# Nanobody mutations at the surface of CutA

The target, divalent-cation tolerance protein CutA from Desulfobulbus sp.: MNDKSDCIEVTTTVETQKEADTLARLILEERLAACVQIIFCTSHYHWQEKIEHAAECKLVIKTISSLFPQLERFILKNHPYQVPEILAVAVVNCNEAYYAWLKAEVKGYEGQ

The starting binder, a 113-residue nanobody (VHH): QVQLVESGGGLVQPGRSLRLSCAASGYRLRRRDAAWYRQAPGKQRELVASIDFLGTTNYADSVKGRFTISRDNGKNTVYLQMNSLKPEDTAVYYCNVGNDFYWGQGTQVTVSS

The site on CutA includes an acidic stretch around Glu15 and Glu19, strands carrying Tyr45, Trp47, Glu52 and Glu56, and a loop running from His79 to Val83. Numbering is sequential along each chain, with no antibody scheme applied. All structures and binding effects here are computed, and none is measured. Each design is built on and compared with the current lead, which is initially the starting nanobody.

## CDR1 beside target Glu15

The first design carries p.Tyr27Val and is predicted to leave binding about the same. The tyrosine only grazes target Glu15 and Thr16, while the smaller valine rests against Glu15. Elsewhere, binder Asn99 gains a hydrogen bond to the backbone of target Lys77, but binder Asp33 and Phe101 lose touch with target Gln82 and His79, respectively. These shifts may cancel out, and the mutation is set aside.

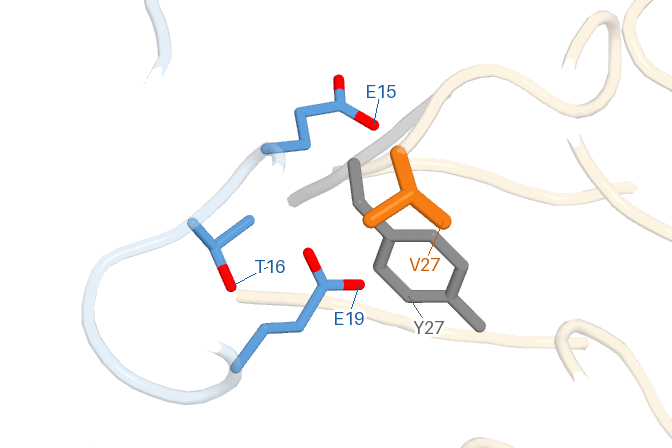
Binder p.Tyr27Val near target Glu15, Thr16 and Glu19, with the old side chain in gray, the new one in orange and target residues in blue. Dashes in these pictures mark polar contacts in a single prediction; some don't hold up in repeat predictions, and the text doesn't count them.

Next door, p.Arg28His is predicted to boost binding. The arginine forms a salt bridge and a backbone hydrogen bond with target Glu15. Histidine keeps the backbone bond and replaces the salt bridge with a hydrogen bond and close packing, while binder Arg30 settles against target Glu52. A compact polar ring may simply fit here better than a long, flexible cation. This design becomes the current lead.

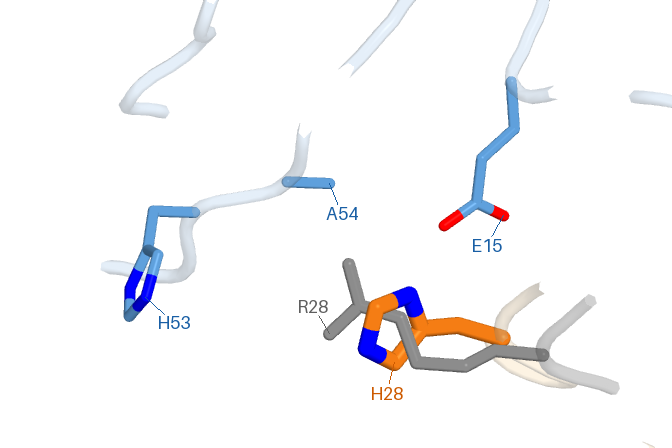
Binder p.Arg28His with target Glu15, His53 and Ala54.

With p.Gly26Phe, no real change in binding is expected. Glycine only brushes target Thr16, and the added ring does no more, so it seems to find no surface to cover. Binder Arg30 also loses its packing against target Glu52. Gly26 stays.

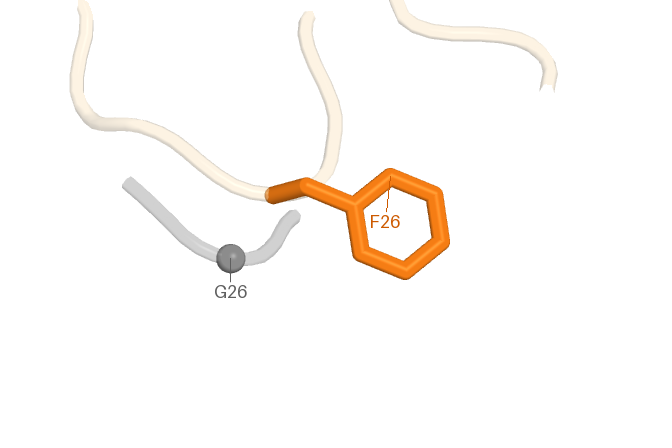
Binder p.Gly26Phe, with no target residue close enough to be drawn.

## Target Trp47, Glu19 and the loop around Pro80

Combining p.Gly26Val and p.Phe53Asn is expected to hurt. Val26 loses even glycine's faint contact with the target. In CDR2, Phe53 lies against target Trp47, Gln82 and Val83. Asparagine still reaches Trp47 and Gln82, adding a backbone hydrogen bond to the latter, but leaves Val83. Putting a polar amide on a largely hydrophobic patch is a plausible cost, although the two mutations cannot be separated here. Neither is kept.

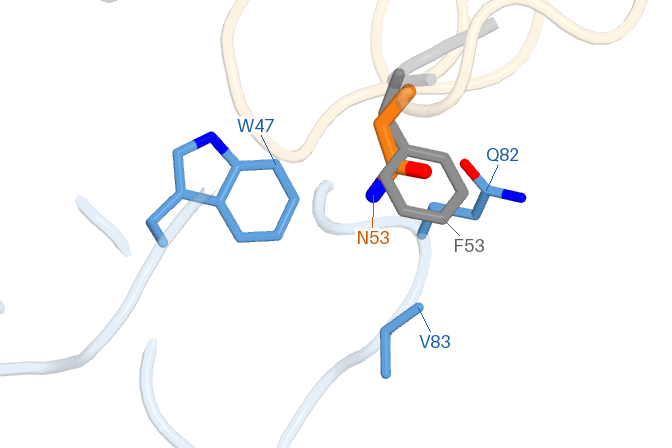
Binder p.Phe53Asn with target Trp47, Gln82 and Val83.

In CDR3, p.Phe101Trp is predicted to boost binding. In the current lead, the phenylalanine touches target Glu19, Thr22 and Pro80. Tryptophan keeps these, extends to Asn78 and His79, and hydrogen-bonds to the Asn78 backbone. Its larger ring system and indole NH, a donor that phenylalanine lacks, probably outweigh the packing lost between binder Tyr102 and target Glu19. Trp101 is carried forward.

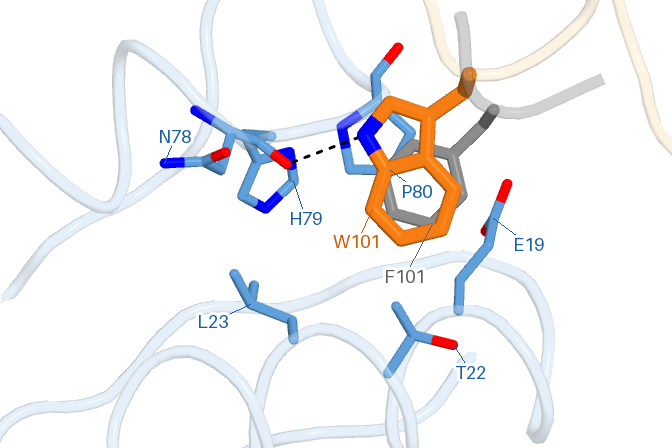
Binder p.Phe101Trp among target Glu19, Thr22, Leu23, Asn78, His79 and Pro80.

The charge reversal p.Arg32Glu is predicted to diminish binding severely. Arg32 forms salt bridges with target Glu15 and Glu19 and lies along Pro80 and Tyr81. With glutamate, the nanobody can no longer be placed reliably on the target. A carboxylate among those acids would likely turn attraction into repulsion. The current lead keeps Arg32.

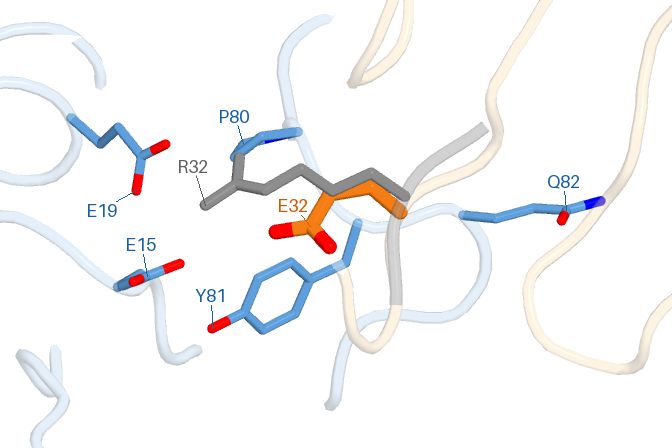
Binder p.Arg32Glu with target Glu15, Glu19, Pro80, Tyr81 and Gln82.

Back in CDR2, p.Phe53Ile is expected to help. Isoleucine retains phenylalanine's contacts with target Trp47, Gln82 and Val83 and adds backbone hydrogen bonds to Gln48 and Gln82, though binder Asp33 slips off Gln82. The smaller, branched side chain may let the main chain approach while still covering the hydrophobic patch. Asn53 also bonded to Gln82 but did not cover Val83. The Ile53 design takes over as the current lead.

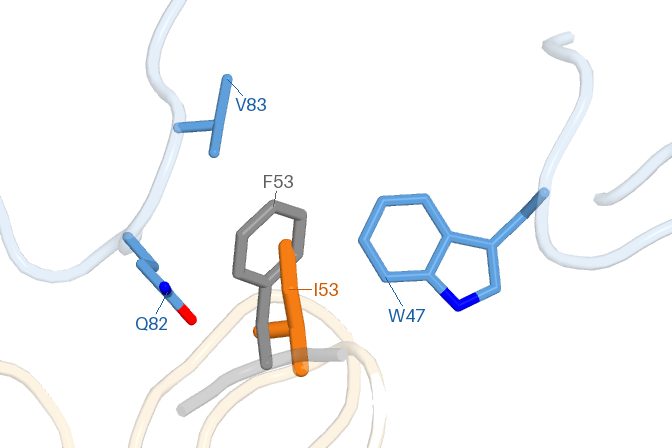
Binder p.Phe53Ile against target Trp47, Gln82 and Val83.

A design with p.His28Asp and p.Trp101Gly is expected to hurt badly. It yields no trustworthy binding arrangement, so there are no new contacts to inspect. Aspartate would put a negative charge where histidine bonds to target Glu15, and glycine removes the ring spanning target Glu19, Thr22 and Asn78 to Pro80. Either could be responsible, and both are dropped.

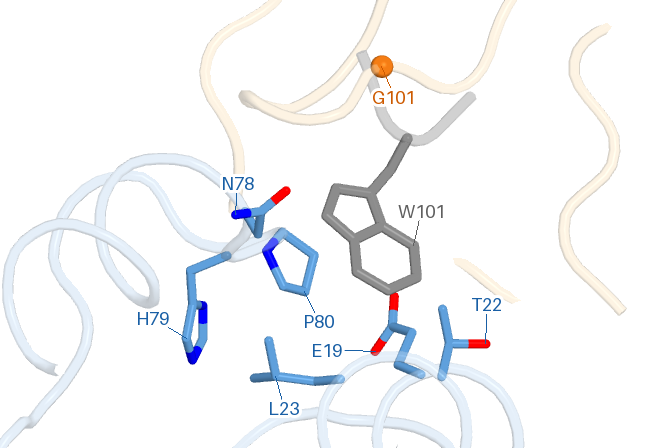
Binder p.Trp101Gly, with the variant laid onto the earlier design's pose, beside target Glu19, Thr22, Leu23, Asn78, His79 and Pro80.

Pairing p.Arg32Leu with p.Tyr102Gly is predicted to diminish binding sharply. Again, the position of the nanobody is uncertain. Leucine cannot make arginine's salt bridges to target Glu15 and Glu19, and glycine cannot supply tyrosine's hydrogen bond to Glu19. That glutamate would lose its polar partners together, though the blame cannot be divided. The current lead stands.

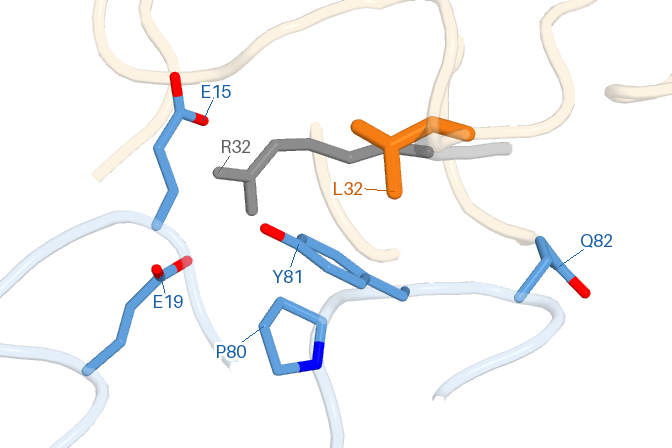
Binder p.Arg32Leu with target Glu15, Glu19, Pro80, Tyr81 and Gln82.

## CDR1 from the target's strands to Glu15

The mutation p.Arg31Ser is expected to hurt. Arg31 reaches across target Tyr45, Trp47 and Tyr81 and forms a salt bridge with Glu56. Serine holds on to Tyr81 and the main-chain hydrogen bond with Gln82, but loses the rest. Binder Arg30 also gives up its salt bridge to target Glu52, and binder Ile53 its bond to target Gln48. Both length and charge appear useful here, so Arg31 remains.

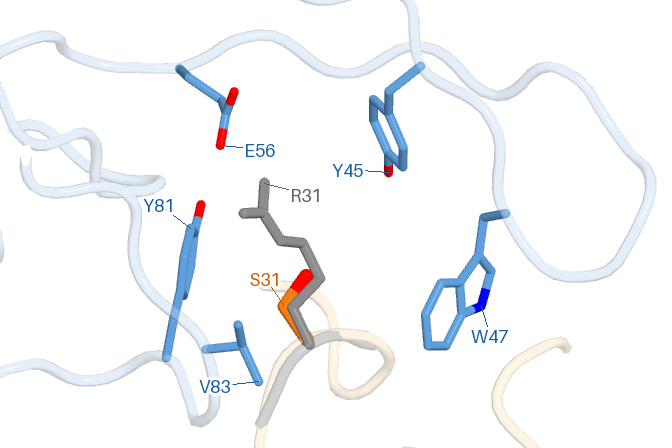
Binder p.Arg31Ser with target Tyr45, Trp47, Glu56, Tyr81 and Val83.

Together, p.Tyr27Val and p.Asp33Leu are predicted to boost binding. Val27 again sits against target Glu15, while Leu33, like the aspartate, only skims target Gln82. Some contacts disappear, including that of binder Arg31 with target Trp47, so the contacts do not readily explain the gain. Removing a negative charge near an acidic surface might help. Val27 alone was neutral, but in an earlier background, which leaves the credit unresolved. Both mutations enter the current lead.

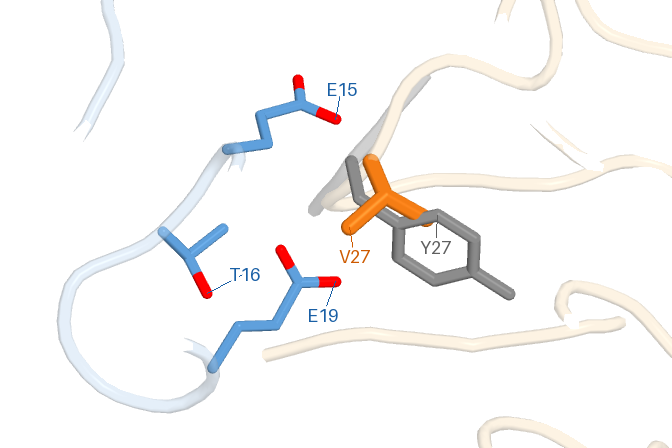
Binder p.Tyr27Val beside target Glu15, Thr16 and Glu19.

Binding is predicted to stay roughly level with p.Val27Ser plus p.Asp52Glu. Serine makes only glancing contact with target Glu15, and the binder's new Glu52 touches target Gln82 just as the aspartate does. Binder Arg31 and Leu54 gain contact with target Trp47, and binder Leu33 with target Gln82, perhaps offsetting the looser fit at position 27. Neither mutation is adopted.

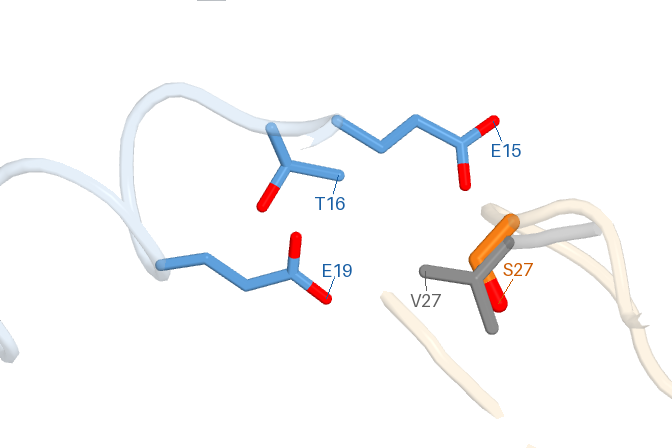
Binder p.Val27Ser near target Glu15, Thr16 and Glu19.

At the same position, p.Val27Arg is expected to hurt a great deal. Although target Glu15 is nearby, arginine finds no lasting partner. The valine's contact goes, as does the backbone hydrogen bond from binder His28 to Glu15, and regaining the bond from binder Ile53 to target Gln48 does not compensate. Since tyrosine is tolerated here, size alone is an unlikely cause. Another cation in this arginine-rich loop may disturb how it sits. Val27 is retained.

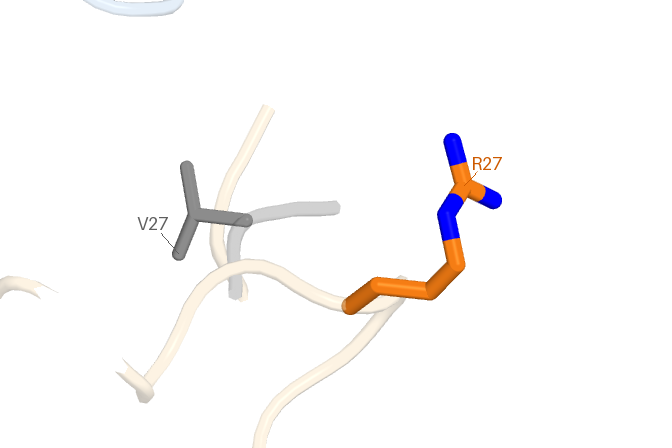
Binder p.Val27Arg, with the old binder laid onto the new pose and no target residue close enough to be drawn.

For p.Arg30Phe, the prediction is diminished binding. Arg30 hydrogen-bonds to target Tyr45, leans on Trp47 and forms a salt bridge with target Glu52. Phenylalanine lies against Tyr45 and Trp47 but offers neither a donor nor a charge. Aromatic contact apparently cannot replace those polar interactions, and the current lead is unchanged.

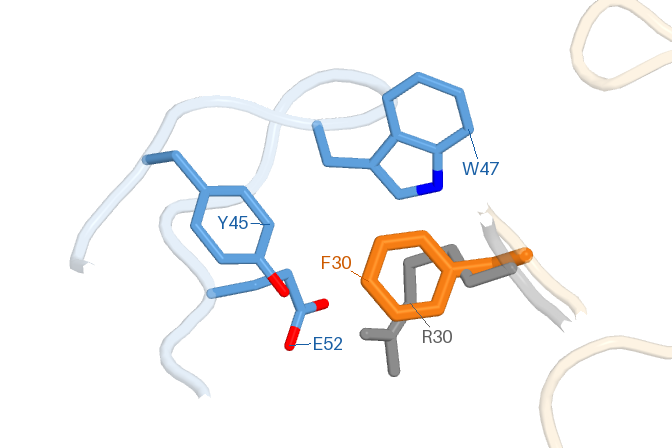
Binder p.Arg30Phe with target Tyr45, Trp47 and Glu52.

## Around target Glu19

In CDR3, p.Tyr102Asn is predicted to diminish binding greatly. Tyrosine both rests on target Glu19 and hydrogen-bonds to it, whereas asparagine, probably too short, makes no consistent target contact. The losses spread: binder Trp101 gives up target His79 and its bond to the Asn78 backbone, and binder Ile53 leaves target Val83. Tyr102 may therefore help position its neighbor as well, and it stays.

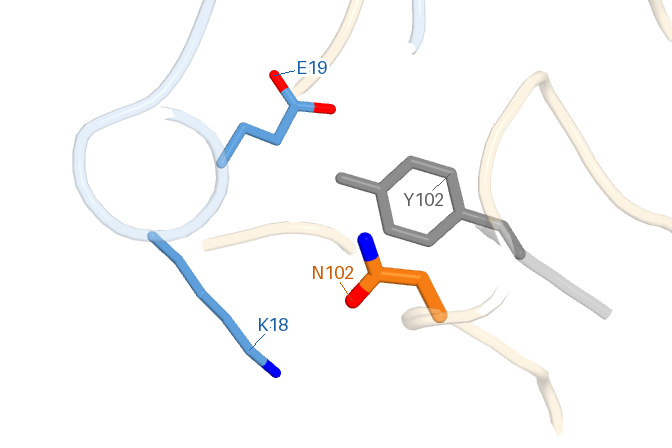
Binder p.Tyr102Asn near target Lys18 and Glu19.

Returning to CDR1, p.Arg32Val is expected to hurt. The salt bridges to target Glu15 and Glu19 vanish, and valine only grazes target Pro80, Tyr81 and Gln82. Binder Val27 and Trp101 also lose target Glu15 and His79, respectively, although binder Asn99 gains a bond to the His79 backbone. The penalty is smaller than with glutamate, which fits losing attraction without adding repulsion. The mutation is not kept.

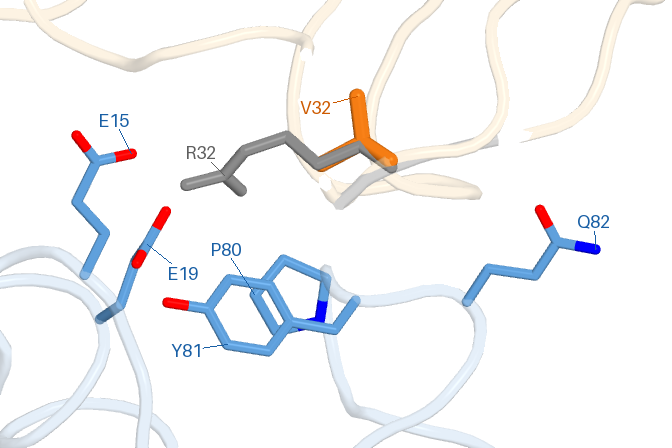
Binder p.Arg32Val with target Glu15, Glu19, Pro80, Tyr81 and Gln82.

The polar alternative p.Arg32Thr is predicted to diminish binding too. Threonine makes only faint contact with target Pro80 and Gln82, the salt bridges are gone, and binder Val27 and Trp101 suffer the same losses as with valine. A short side chain with a hydroxyl seems no substitute for arginine's reach and charge. Arg32 is retained.

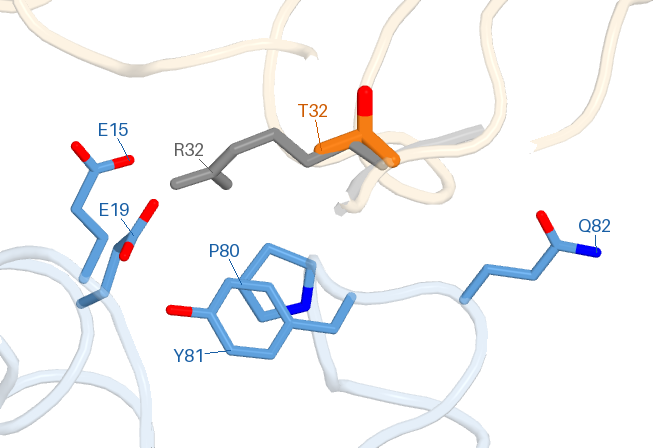
Binder p.Arg32Thr with target Glu15, Glu19, Pro80, Tyr81 and Gln82.

## The whole interface

The best design carries p.Tyr27Val, p.Arg28His, p.Asp33Leu, p.Phe53Ile and p.Phe101Trp. It is predicted to bind far better than the starting nanobody, with a confidently modelled interface.

Its sequence: QVQLVESGGGLVQPGRSLRLSCAASGVHLRRRLAAWYRQAPGKQRELVASIDILGTTNYADSVKGRFTISRDNGKNTVYLQMNSLKPEDTAVYYCNVGNDWYWGQGTQVTVSS

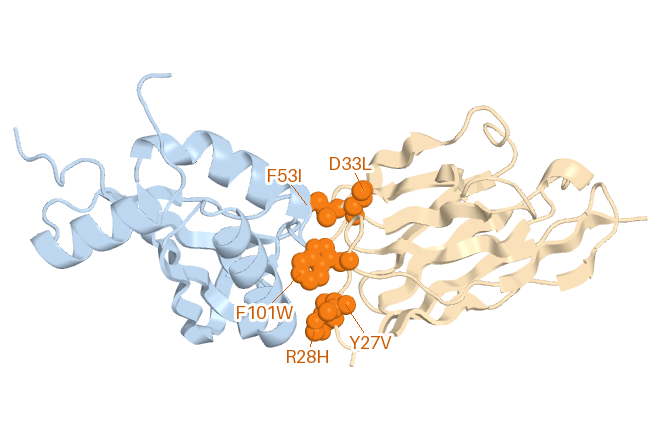
The whole final complex, with the target in pale blue, the binder in pale orange and side chains that differ from the start as orange spheres.

The predictions favor long, positive side chains where they can reach CutA's glutamates: binder Arg30 for target Glu52, Arg31 for target Glu56, and Arg32 for target Glu15 and Glu19. More positive charge is not always better, since histidine is preferred at binder position 28 and arginine is strongly disfavored at 27.

In CDR3, they favor large aromatics that can also hydrogen-bond, with Trp101 between target Thr22 and Pro80, and Tyr102 at target Glu19. The patch formed by target Trp47 and Val83 suits a branched hydrophobic residue such as binder Ile53. Val27 and Leu33 are favored as a pair, while added bulk at binder position 26 brings no predicted benefit. The main things to avoid are an acid at binder position 32, replacing the arginines at 30 to 32 with uncharged residues, and shrinking the CDR3 aromatics.